# Mutating a minibinder against a DUF6036 domain-containing protein

The target is a DUF6036 domain-containing protein from an Actinomycetes bacterium.

Target sequence: MSSPGFAAGQIEELLVDLATRAAVDGRTGAIRVVGGSAIALMNTDRRATHDIDAVLAPADQLLDIAHDMARLRGLRHDWLNDAVKGFVPPVGAEDWVEIHRVGDVSVSIGSPEMLLAMKLYANRGIRDTEDIEYLLGVCEITSLAQAQEIYERYHAQDVITDSASLRIQAWLDAR

Starting minibinder: SEVPRLIVELLDKMEEEAESPEDYDLFVEYLVFLKNNYSDEEFLEYLRRFRKMTFAEVLKLAEEERRRRSQ

Every structure and binding effect described here comes from computation rather than measurement.

## P4K and E15L

Per the model, the binder mutations P4K and E15L together probably lower affinity sharply. In the starting design, our first template, both sit on helix 1: P4 rests against the target's A170 and D173, while E15 lies against its R124 and forms a salt bridge with its R167. The mutant has no reliable bound structure, so neither mutation can be singled out.

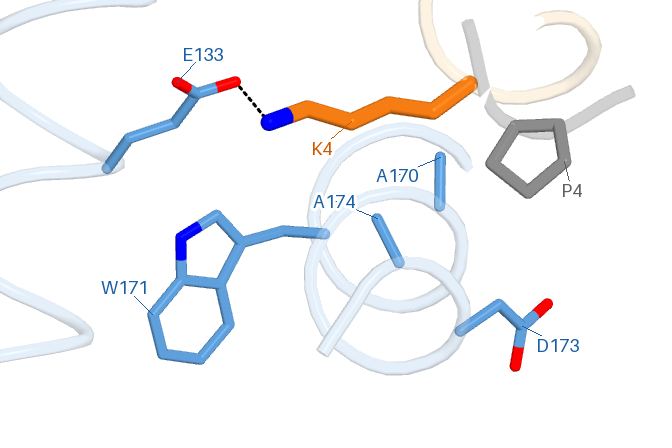
P4K, with the old side chain in gray, the new one in orange, and target residues including A170 and D173 in blue. Each close-up shows one of several predicted models, with close polar atoms joined by dashes; the discussion ignores those that don't recur across predictions.

## S1N

With the template as the baseline, S1N keeps predicted affinity about level. Neither serine nor asparagine at this loop position makes lasting contact with the target, and the template keeps S1.

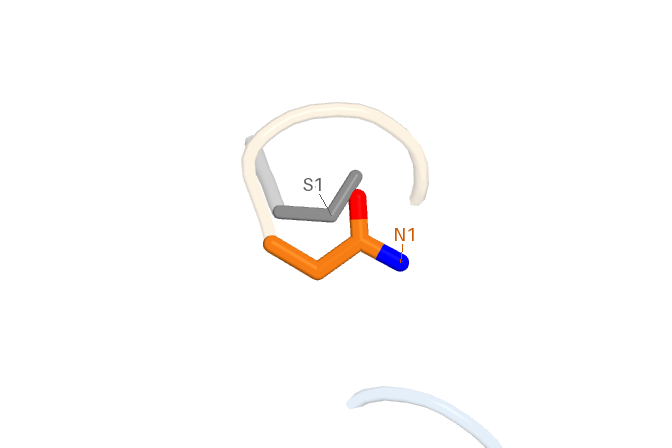
S1N, with no target residue near enough to draw.

## P4A

Swapped into the template, P4A impairs predicted binding. Alanine still meets the target's A170 but no longer reaches D173. Proline's ring probably covers this patch of target helix better than a lone methyl group can.

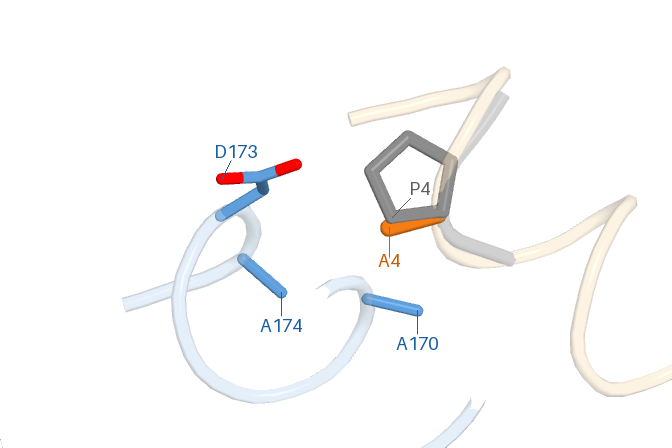
P4A beside the target's A170, D173 and A174.

## E15Q

The model suggests that E15Q boosts affinity. Glutamine gives up the salt bridge to the target's R167, stays against R124, and hydrogen bonds to the backbone of N123 and G125 in the same target loop. Unlike glutamate, it can donate hydrogen bonds as well as accept them, which may suit exposed backbone.

Elsewhere, the binder's D12 gains a hydrogen bond to the backbone of target I126, and its K35 settles against target L166, while its Y24 loses a hydrogen bond to target S163. This mutant becomes the template.

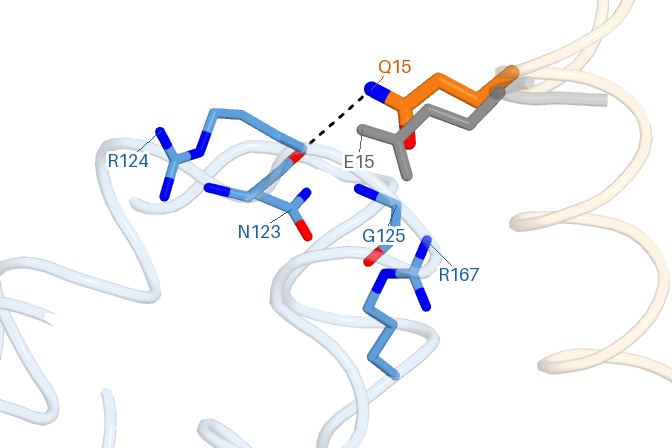
E15Q among the target's N123, R124, G125 and R167.

## L31M

Relative to the new template, L31M leaves computed affinity roughly unchanged. Leucine on helix 2 presses against the target's L166, whereas the more flexible methionine only grazes it. This contact seems to tolerate some loosening, but L31 stays.

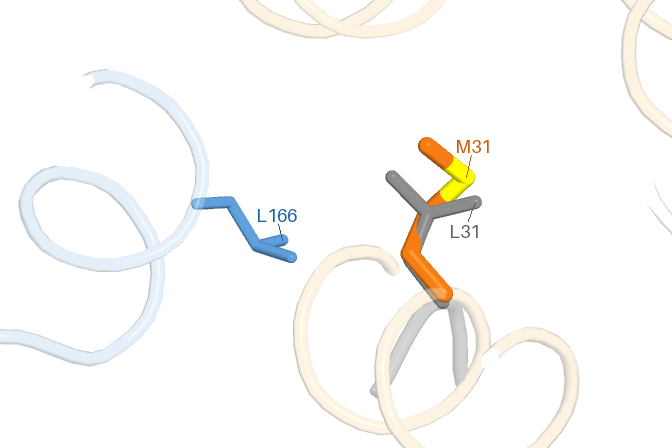
L31M next to the target's L166.

## P4I and L31K

Introduced together, P4I and L31K severely impair predicted binding. In the template, P4 covers the target's A170, D173 and A174, and L31 meets its L166. The mutant cannot be placed on the target with confidence. A charged lysine facing a hydrophobic leucine is a plausible problem, though losing the proline may also matter.

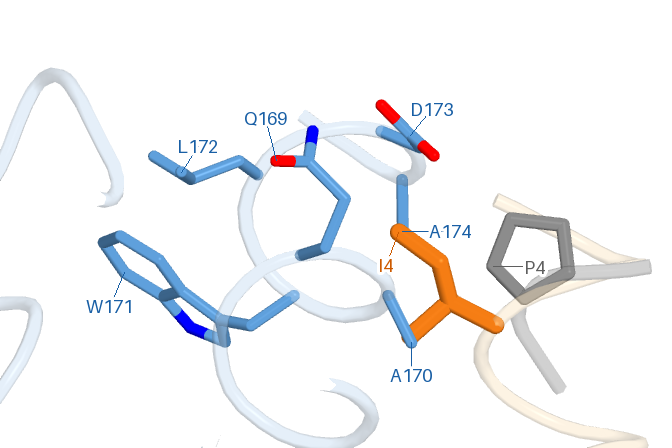
P4I overlaid on the template's pose, near target residues including A170, D173 and A174.

## I7V and Q15E

According to the model, I7V with Q15E probably lowers affinity. I7 on helix 1 sits against the target's A170, while the shorter valine only brushes A170 and L166. Glutamate at position 15 regains the salt bridge to target R167 and keeps the backbone bond to G125, but loses the one to N123. The binder's D12 also loses its bond to target I126, and K35 its contact with target L166. Either mutation could contribute.

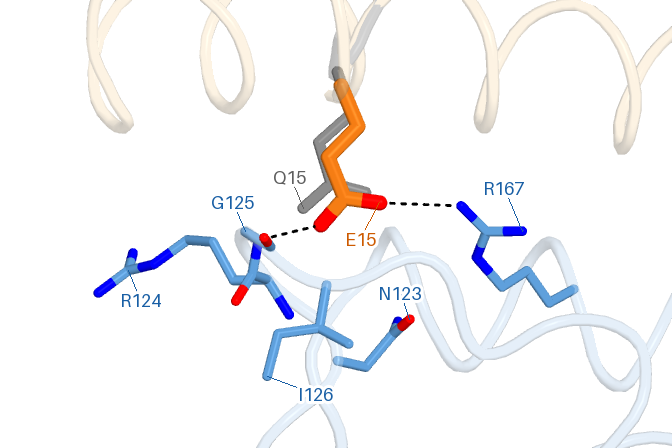
Q15E beside the target's N123 to I126 and R167.

## P4A and D12E

Against the template, P4A with D12E lowers predicted affinity a great deal, leaving no dependable bound structure. D12 on helix 1 normally lies against the target's I126, hydrogen bonds to that residue's backbone and to T129, and forms a salt bridge with R167. Glutamate keeps the charge, but its extra carbon may misalign this network. P4A already hurt on an earlier template, so the cost may be shared.

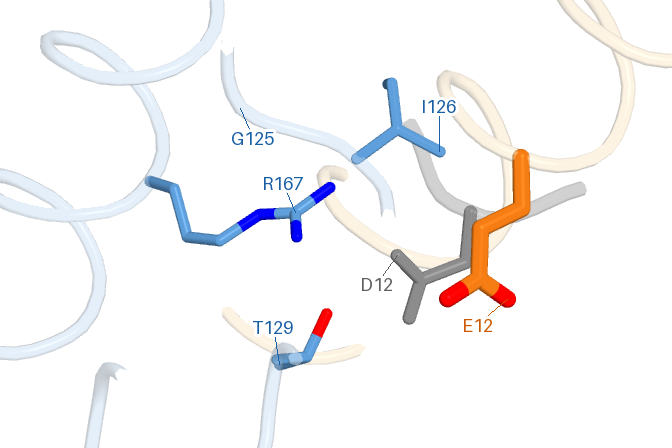
D12E among the target's G125, I126, T129 and R167.

## Y24F and L26V

Swapped into the template, Y24F and L26V boost predicted binding. Both are on helix 2. Phenylalanine rests against the target's S163 as tyrosine did, and position 26 makes no lasting target contact with either side chain. The binder's Q15 loses its packing against target R124, as does K35 against target L166.

Tyrosine had already lost its hydrogen bond to S163, so shedding the hydroxyl might make the ring easier to bury. Still, the contacts do not explain the gain, and neither mutation is tested alone. Both join E15Q in the template.

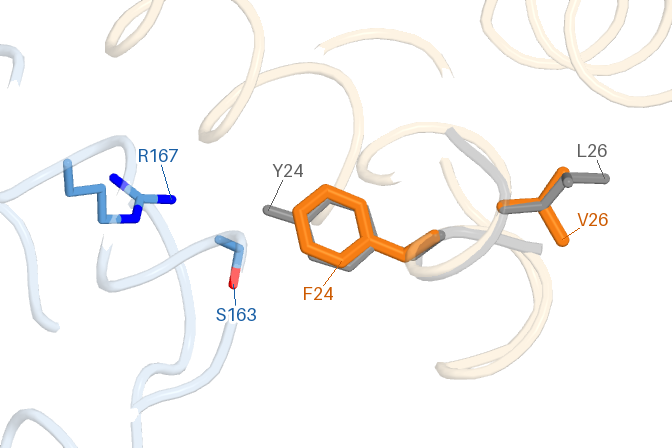
Y24F and L26V, with the target's S163 and R167.

## Q15E and R66K

Per the model, Q15E with R66K probably weakens binding. In the current template, Q15 hydrogen bonds to the target's R167 as well as the backbone of N123 and G125. Glutamate here only skims target N123 and I126. Position 66 on helix 4 stays out of steady contact, making Q15E the likelier cause.

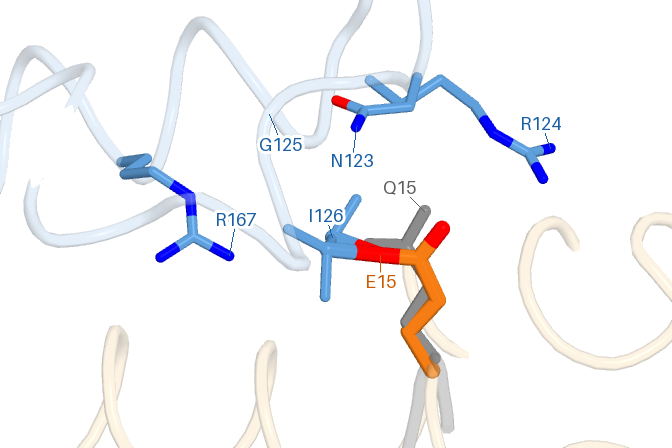
Q15E with the target's N123, R124, G125, I126 and R167.

## L11F

Compared with the template, L11F lowers predicted affinity steeply. L11 on helix 1 nestles against the target's L166 and R167, and with phenylalanine the model finds no convincing way to dock. The larger, rigid ring probably does not fit the space between the helices.

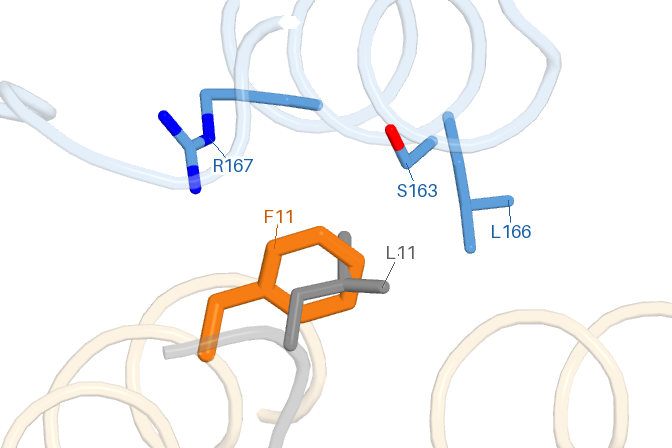
L11F facing the target's S163, L166 and R167.

## I7L and Q15E

Placed in the template, I7L and Q15E greatly impair modelled binding. Leucine shifts position 7 from the target's A170 to L166. Glutamate pairs with target R167 but makes neither backbone bond to the loop, and the binder's D12 loses its hydrogen bond to target T129. Altered packing and lost polar contacts may compound each other along helix 1.

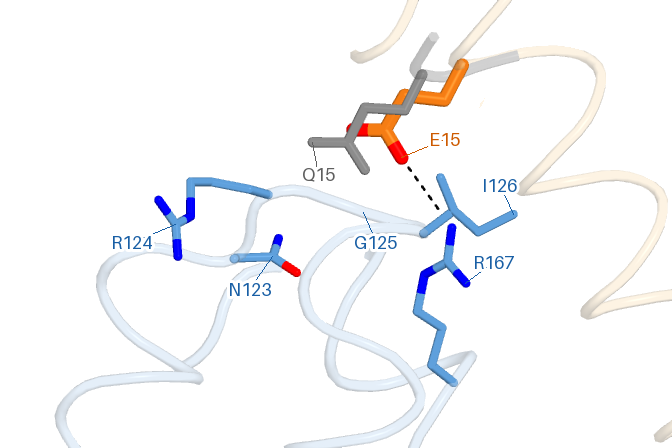
Q15E near the target's R167 and the stretch from N123 to I126.

## D12A

The model indicates that D12A probably causes a large drop in affinity, and it yields no trustworthy complex. Alanine cannot supply aspartate's salt bridge to the target's R167 or its hydrogen bonds to T129 and the I126 backbone. As a single mutation, this is the clearest sign that the interface depends on that side chain.

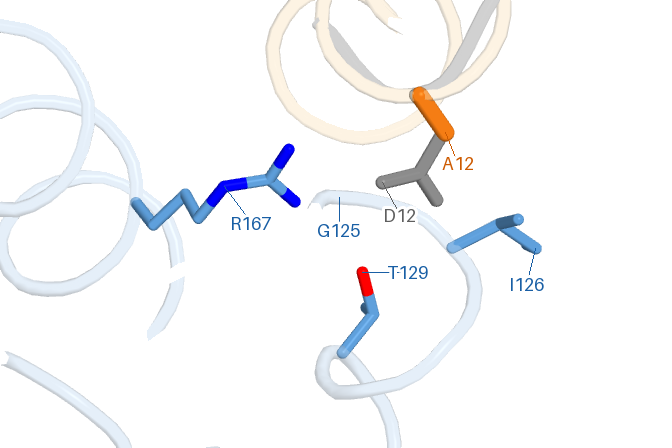
D12A overlaid on the template's pose, with the target's G125, I126, T129 and R167.

## L11Y and D12T

With the template as the baseline, L11Y and D12T cut predicted affinity drastically, and the binding arrangement becomes uncertain. Tyrosine brings a bulky ring to where leucine met the target's L166 and R167, while threonine removes the charge that paired with R167. The single mutants at these positions suggest that either could be damaging.

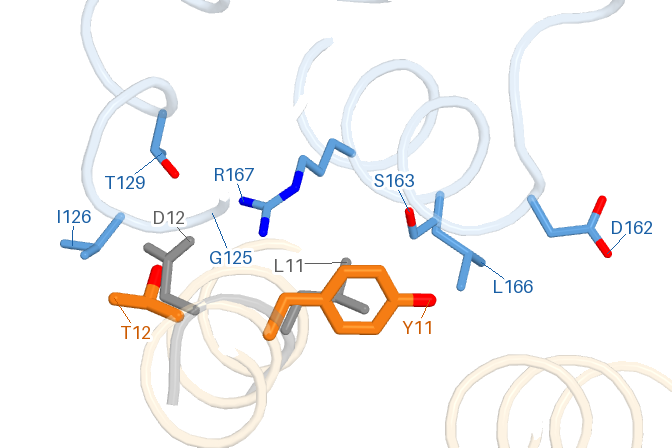
L11Y and D12T overlaid on the template's pose, with target residues including I126, T129, L166 and R167.

## P4D and Q15D

Swapped in together, P4D and Q15D strongly impair predicted binding. D4 still touches the target's A170, but it brings a negative charge close to D173, where repulsion is likely. D15 is shorter than glutamine and only grazes target R124, G125 and I126, without the former hydrogen bonds. The two effects cannot be separated here.

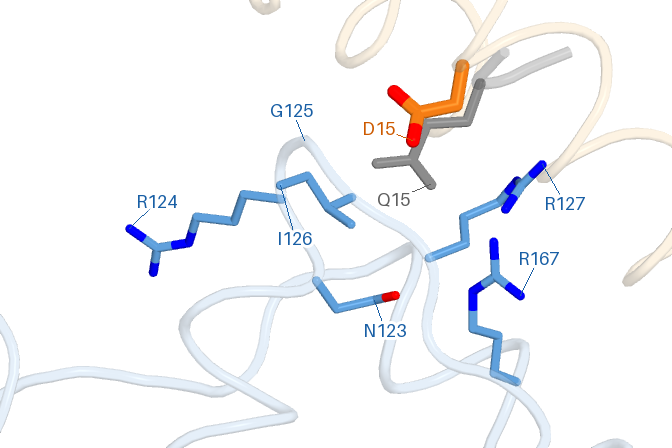
Q15D beside the target's N123 to R127 and R167.

## K35F

In the model, K35F probably lowers affinity. K35 on helix 2 makes only glancing contact with the target's L166, and phenylalanine, though hydrophobic, finds no stable contact at all. So small a change in contacts does not readily explain the loss.

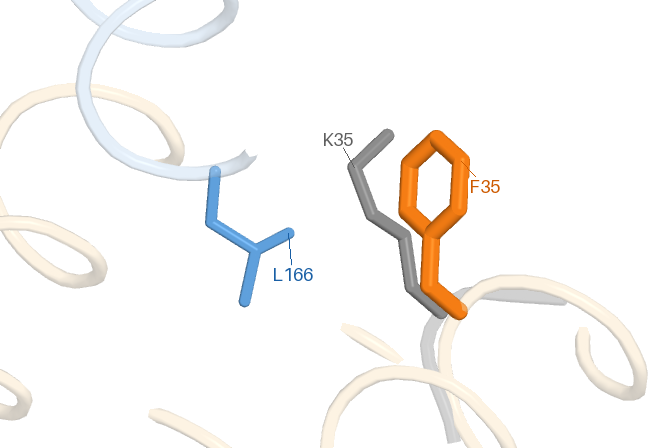
K35F with the target's L166.

## E16D

Set against the template, E16D holds predicted affinity near baseline. E16 on helix 1 just brushes the target's I126, so little seems to be lost when the shorter aspartate falls out of contact. The template keeps E16.

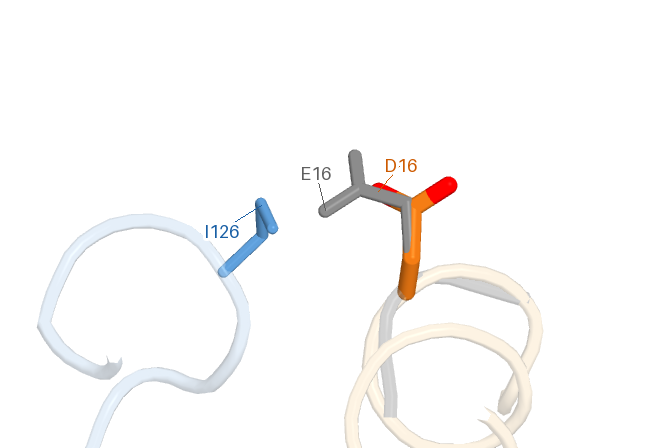
E16D near the target's I126.

## Q15E and R51K

Added to the template, Q15E and R51K impair computed binding. Glutamate forms a salt bridge with the target's R167 and bonds to the G125 backbone, but again misses N123. Position 51 on helix 3 has no lasting target contact before or after, which points to the loss of glutamine's amide.

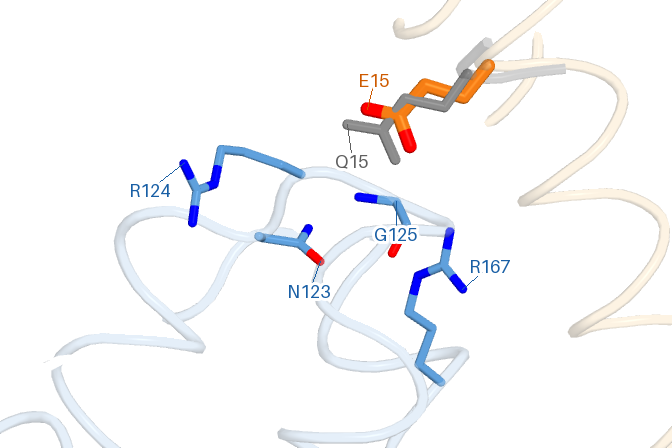
Q15E alongside the target's N123, R124, G125 and R167.

## The final design: E15Q, Y24F and L26V

The best design carries E15Q, Y24F and L26V. It is predicted to bind far better than the starting design, through a confidently modelled interface.

Final sequence: SEVPRLIVELLDKMQEEAESPEDFDVFVEYLVFLKNNYSDEEFLEYLRRFRKMTFAEVLKLAEEERRRRSQ

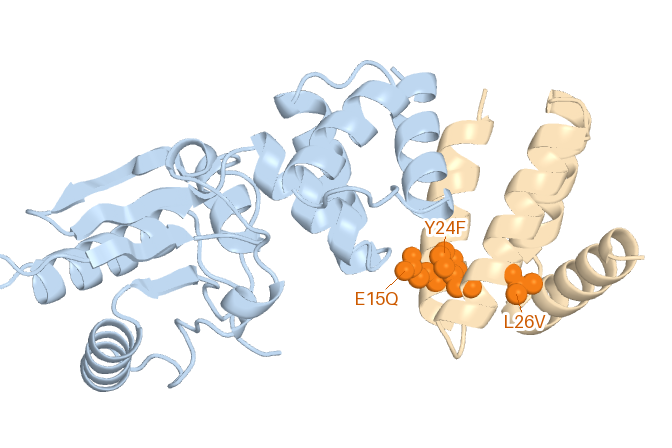
The final complex, with the target in pale blue, the binder in pale orange, and the side chains changed by E15Q, Y24F and L26V as orange spheres.

## What this target wants from a binder

The predictions favor two polar anchors on the binder's helix 1. Aspartate at position 12 engages the target's I126, T129 and R167. Glutamine at position 15 reaches the backbone of target N123 and G125, and is preferred to glutamate even though glutamate can form a salt bridge.

They also favor closely fitted nonpolar side chains along that helix: proline at 4 and isoleucine at 7 against the target's A170, and leucine at 11 against its L166 and R167. On helix 2, the binder's F24 and V28 cover the patch around target D162 and S163, while L31 and V32 meet target L166. Methionine is tolerated at 31, and F24 is favored in combination with V26.

The predictions argue against removing the carboxylate at binder position 12, putting aromatic rings at 11 or phenylalanine at 35, replacing the proline at 4, or placing an acid at 15. Changes at 7, lysine at 31 and glutamate at 12 also look risky, though each appears only alongside another mutation.